Client: The target is a primase-like DNA-binding domain-containing protein from Latilactobacillus sakei: SLNSFEYLIAIIKSSFMMYYIEQFVRNSIIGAVELSSTRLPITYLFNLFRCWCDINNSPTKIKQRTFTTRLIPIMEKAGWQYNKKDLKPLEGFHSIDLDRLKRMDKDGRYTVIINEHDRQGLFFKK

The starting design is a 66-residue minibinder: QTDEAFEQMFRRVKNFPLEGQQVILRVAIKDVKKDKTPAMKRNTKRLKKKLAKVEVAARREAARNQ

Predicted structure:
Amino acid sequence: SLNSFEYLIAIIKSSFMMYYIEQFVRNSIIGAVELSSTRLPITYLFNLFRCWCDINNSPTKIKQRTFTTRLIPIMEKAGWQYNKKDLKPLEGFHSIDLDRLKRMDKDGRYTVIINEHDRQGLFFKK
Amino acid sequence: QTDEAFEQMFRRVKNFPLEGQQVILRVAIKDVKKDKTPAMKRNTKRLKKKLAKVEVAARREAARNQ
């Protein structure tokens, strides 16, 4: 497959993304903005991250699965634990936090639809 | 050649704040260490050497800001 140098460069580039995700969590989850929710669906966080990147003139093509994998350890340090399949993701996900994404996403690029009975990955506050 | 491309990539790392450089290098080392080939073991040593220099610079910066 890839020679050792190409593999190393790919690893370093992916490490840049890890730093950007850490900055997102610092500024959007931990920072001065207090979240009302005790559960944060991954689709919400992914769309919030992509919107945040657009606002910072750094649009991203990261796939949701890659984002989730990299987000887990960062969110755990911030006091949020990942649950891959939660039965009631809307319990504890406050509409005021969804409204924040709607205000940031002026062009309507990042729609989040979470049905009451969907099971999906989410972070819950420990 | 490969050494020149490697150093060009490290110049991009240097554009980040020192804290960011530490994060980037620590993550990269963790991933590179998973591959036990001799080439990747050499790359692990290269990355660790770079990280050691960044950690010294970060410590000096923190001391000046206290």

How does it sit?

Consultant: Its three helices meet a largely hydrophobic, helical stretch of the target. Centrally, binder M9, F16 and I24 gather around target F16. At one end, binder T2, F6 and M40 touch target F5, L8 and Y7 respectively; at the other, binder E19 forms a salt bridge with target R26. All structures and outcomes here are computed predictions, untested by experiment.

Client: Do T2F and G20W together tend to improve or spoil binding?

Consultant: They are predicted to spoil it, leaving no reliable pose. T2 rests on target F5, while G20 in helix 2 just grazes target Y19. Tryptophan may not fit where glycine does, though either change could be responsible.

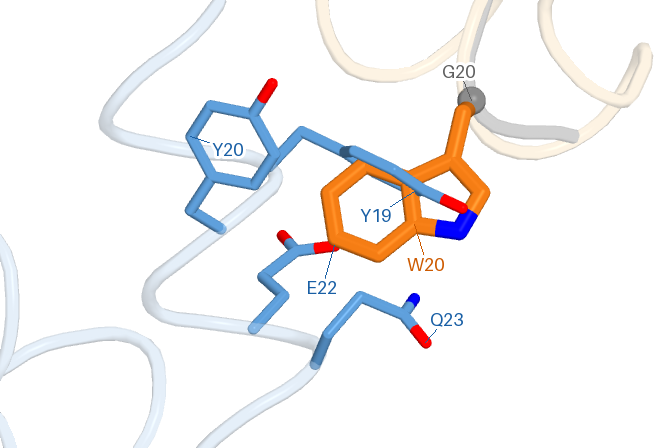
G20W overlaid on the earlier pose near target Y19, Y20, E22 and Q23, with the old residue gray, the new orange and the target's blue. Throughout, dashed lines are the polar contacts of just the one model drawn; the text follows the consensus of the predictions, so the two can differ.

Client: How would you characterise the impact of I24Y on the bound state?

Consultant: The modelled complex is destabilised, and its arrangement becomes uncertain. I24 nestles among target S15, F16 and Y19, a space probably too tight for tyrosine's ring.

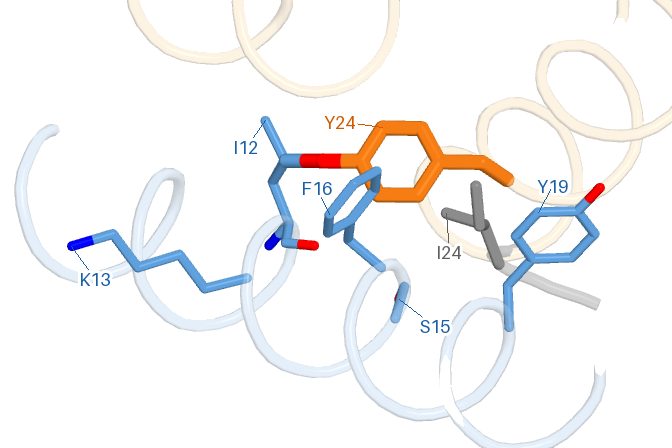
I24Y beside target I12, K13, S15, F16 and Y19.

Client: Might the V23R design bind more poorly?

Consultant: No; it is expected to bind better. Like valine, arginine lies against target Y19 and E22, but it adds a salt bridge to E22, apparently outweighing the like charge of nearby target K77. V23R is carried forward.

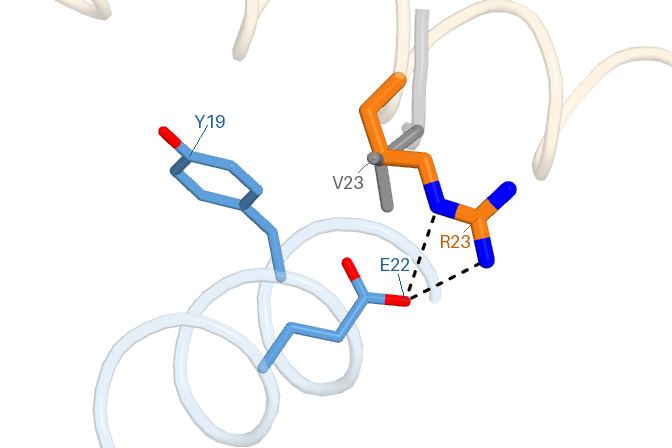
V23R beside target Y19 and E22.

Client: How would you describe the impact of M40L?

Consultant: Strongly negative for predicted binding. Both side chains reach from helix 3 to target S4 and Y7, and binder F6 even gains contact with target F5, so the contacts don't explain the drop.

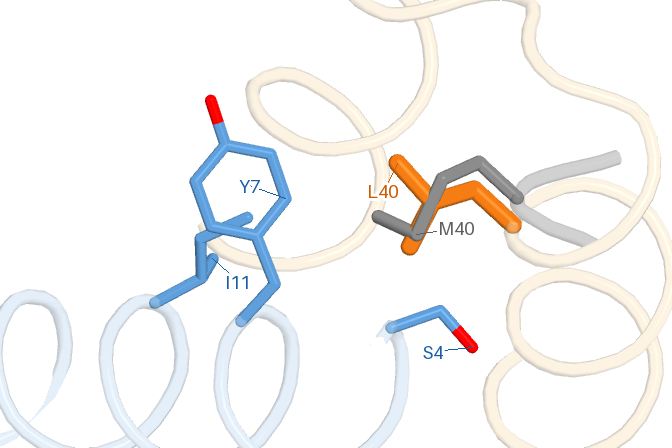
M40L near target S4, Y7 and I11.

Client: Say whether D3V, F6M and P17W raise binding.

Consultant: They don't; predicted binding falls sharply, with no dependable placement. Beforehand, F6 leans on target L8, loop residue P17 brushes target Y19, and D3 has no steady partner. Losing a ring or a loop-stiffening proline could each matter.

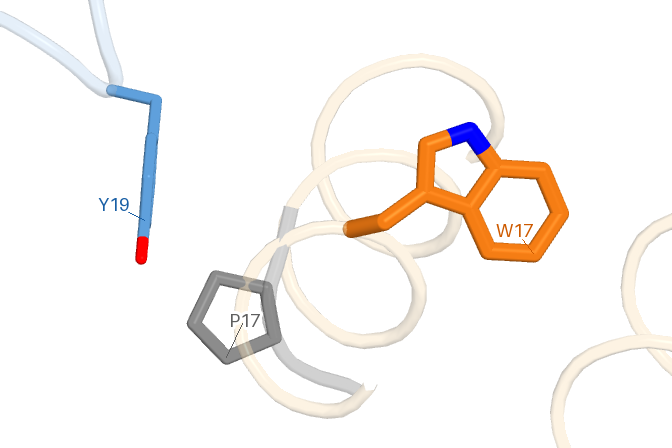
P17W overlaid on the earlier pose beside target Y19.

Client: Do F10W, R23M and I24E improve or spoil binding?

Consultant: They are predicted to spoil it badly, and no clear pose emerges. F10 has no regular target contact, but methionine cannot keep R23's salt bridge, and I24E brings a charge to a site lined by target F16 and Y19. Both are plausible costs.

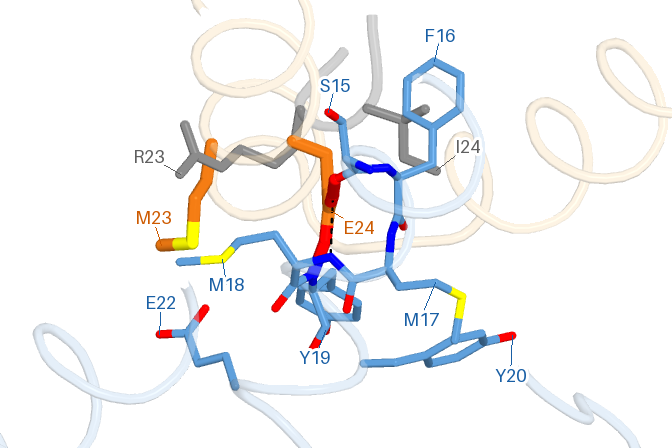
I24E and R23M with target S15, F16, Y19 and E22 among their neighbours.

Client: What do R12K, R23V and V32L do to the bound state?

Consultant: They destabilise it in the prediction. L32 keeps target I11 and adds L8, but K12 only skims target F16, where arginine rested, and V23 gives up the bridge to target E22. Those losses seem to outweigh the gain.

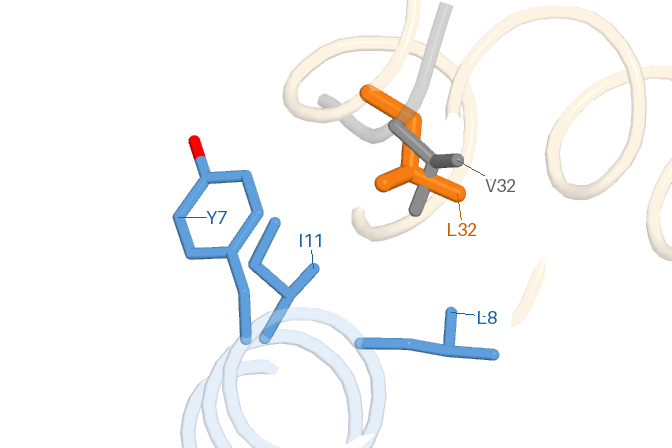
V32L near target Y7, L8 and I11.

Client: Might a design with M9W, V27Q and L47Y bind more poorly?

Consultant: Yes, far poorer binding is expected, with no settled pose. M9 in helix 1 fits among target I9, I12, K13 and F16, V27 touches target S15, and L47 meets target L8. All three replacements are larger, so crowding is possible.

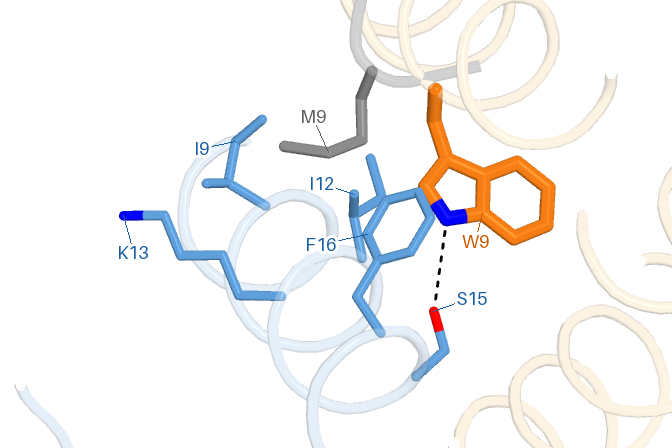
M9W among target I9, I12, K13, S15 and F16.

Client: How would you describe the impact of M9F alone?

Consultant: Very negative for predicted binding; the binder cannot be placed with confidence. Flexible methionine presumably threads between target I12 and F16 in a way a rigid ring cannot.

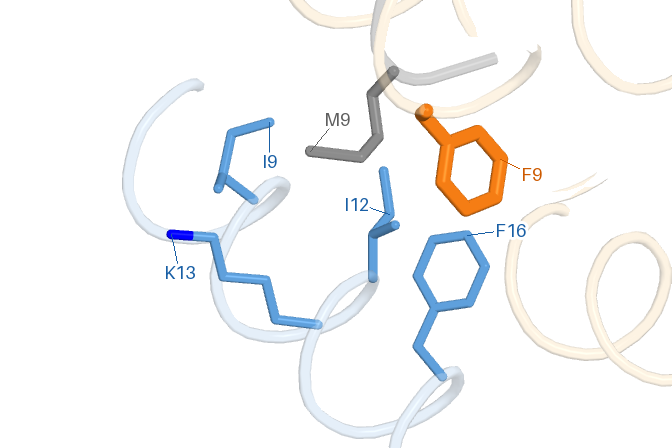
M9F among target I9, I12, K13 and F16.

Client: Say whether V27F with M40H raises binding.

Consultant: It does, as modelled. V27 touches only target S15, whereas the larger F27 also spans M18 and E22. H40 loses methionine's hold on target S4 and Y7, but binder D35 gains a hydrogen bond to that tyrosine, and binder D3 and F6 meet target F5. Neither change is isolated, and both are carried forward.

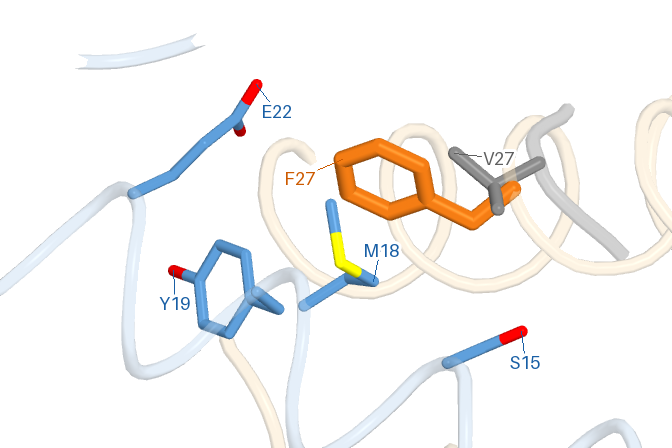
V27F beside target S15, M18, Y19 and E22.

Client: Do T2D and F27M tend to improve or spoil binding?

Consultant: They tend to spoil predicted binding. D2 still touches target F5, while M27 trades target E22 for Y19. Binder D3 loses its contact and D35 its hydrogen bond, which may contribute.

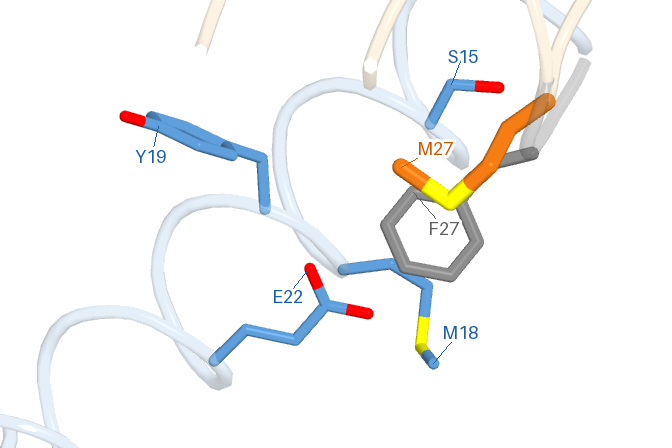
F27M beside target S15, M18, Y19 and E22.

Client: How would you characterise the bound state with Q1S and F6L?

Consultant: Greatly destabilised in the prediction, with no trustworthy pose. Q1 has no steady partner, but F6 covers target F5, L8 and I9, a patch that the smaller leucine may cover less well here.

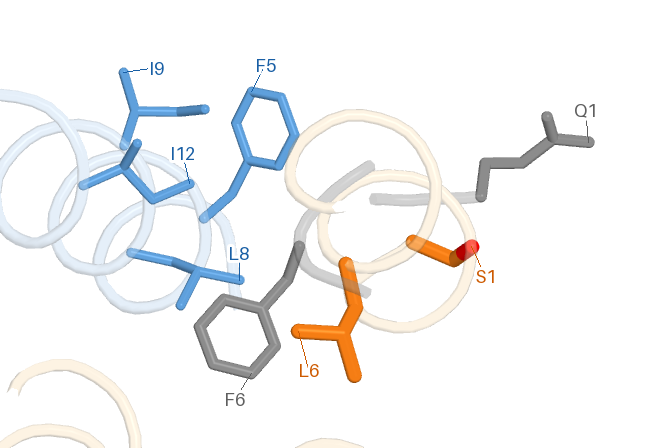
F6L and Q1S with target F5, L8, I9 and I12.

Client: Might Q1S alone bind more poorly?

Consultant: Yes, poorer binding is expected. Neither terminal residue holds a steady contact with the target, so the interface offers no explanation.

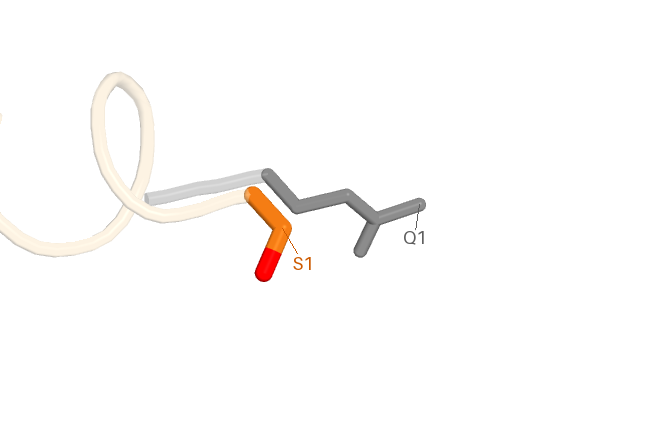
Q1S, with no target residue close enough to draw.

Client: How would you describe the impact of R12F, F27Y and N43L?

Consultant: Strongly negative, by prediction. F12 stays on target F16, and Y27 adds a hydrogen bond to target E22. L43 keeps target L8 and gains Y7, but loses asparagine's hydrogen bond to target S4. The pose shifts and binder T2, D3 and F6 all leave target F5, perhaps costing more than the new bond provides.

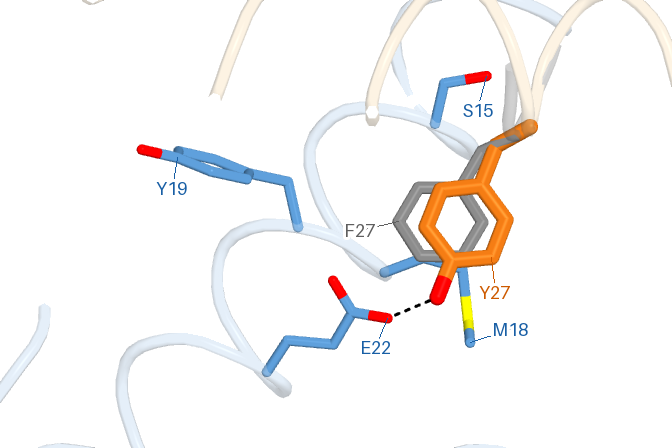
F27Y beside target S15, M18, Y19 and E22.

Client: Say whether F6L, F16P and T44V raise binding.

Consultant: They don't; predicted binding is about flat. L6 moves to target I12, P16 keeps target F16 but loses Y19 and Y20, and position 44 still has no steady partner. Binder A5 and F10 pick up target F5 and F16 as binder T2, D3 and R12 let go, possibly compensating. The best design so far stands.

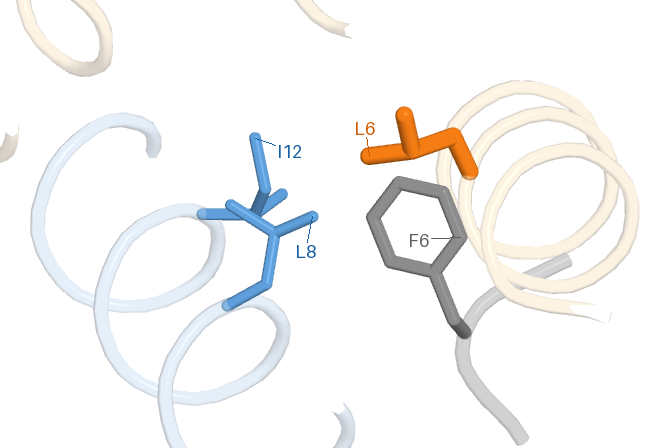
F6L near target L8 and I12, with the old binder overlaid on the new pose.

Client: Do Q1S, F6L and H40M together improve or spoil binding?

Consultant: They are predicted to improve it. M40 regains target Y7, S1 grazes target F5, and L6 and T2 meet target L8, although binder D3, M9 and V13 shed contacts. The same design with H40 fares far worse, so methionine makes that difference, plausibly by anchoring helix 3 on the tyrosine ring. All three changes are carried forward.

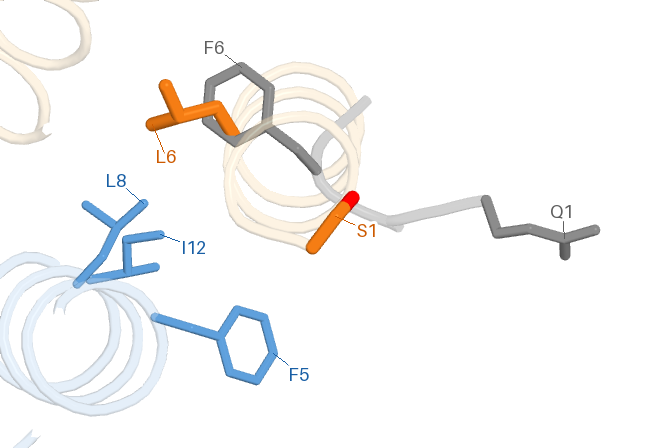
F6L and Q1S near target F5, L8 and I12, with the old binder overlaid on the new pose.

Client: How do S1Y and I24V affect the bound state?

Consultant: The computed complex is greatly destabilised and has no well-defined pose. Valine may underfill isoleucine's space among target S15, F16 and Y19, though tyrosine near target F5 could also interfere.

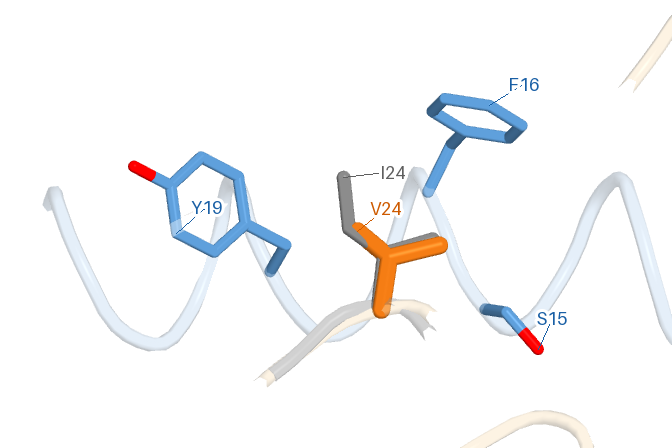
I24V overlaid on the earlier pose among target S15, F16 and Y19.

Client: Might the D31S design bind more poorly?

Consultant: Yes, much poorer binding is expected, and its placement is uncertain. D31 in helix 2 lies against target I11. Serine may be too short to do so, though that contact hardly explains so large a loss.

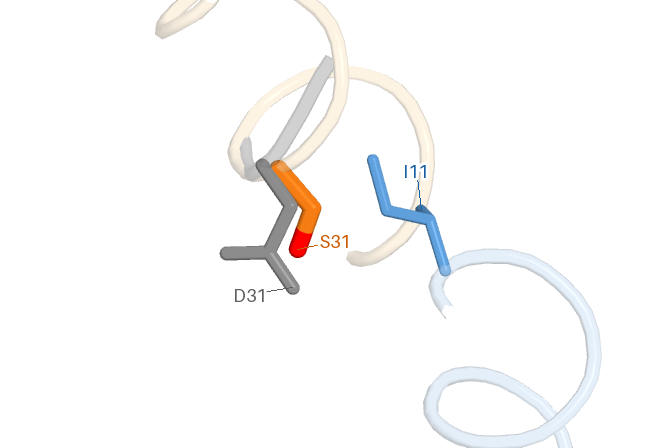
D31S overlaid on the earlier pose beside target I11.

Client: Which design is best overall?

Consultant: The one carrying Q1S, F6L, V23R and V27F. It has a confidently modelled interface and is predicted to bind far better than the start: STDEALEQMFRRVKNFPLEGQQRILRFAIKDVKKDKTPAMKRNTKRLKKKLAKVEVAARREAARNQ

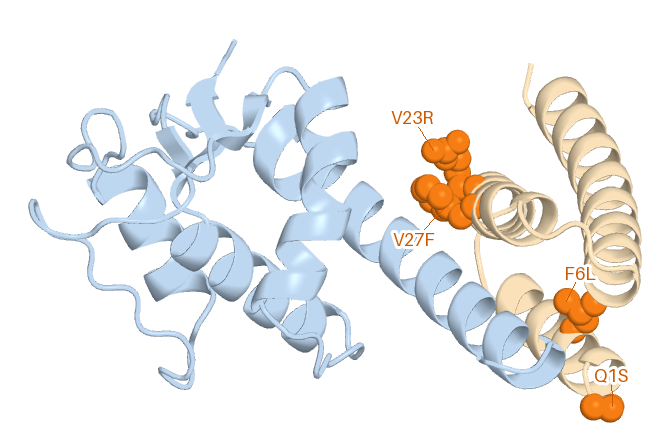
The whole complex, with the target pale blue, the binder pale orange and side chains that differ from the start as orange spheres.

Client: What does this target want from a binder?

Consultant: The predictions favor a closely fitted hydrophobic centre: flexible methionine at binder position 9 against target I12 and F16, and isoleucine at 24 among target S15, F16 and Y19. Around it, they favor arginine at 23 to pair with target E22, aspartate at 31 on target I11, and methionine at 40 on target Y7. Phenylalanine at 27 appears to suit target S15, M18 and E22, although it is never assessed alone. The best design also keeps binder F16 on the target's aromatic patch and E19 paired with target R26.

They argue against aromatic rings at binder positions 9 and 24, serine at 31, and leucine or histidine at 40. Charging or shortening residue 24 also looks risky, though that evidence comes from combined changes.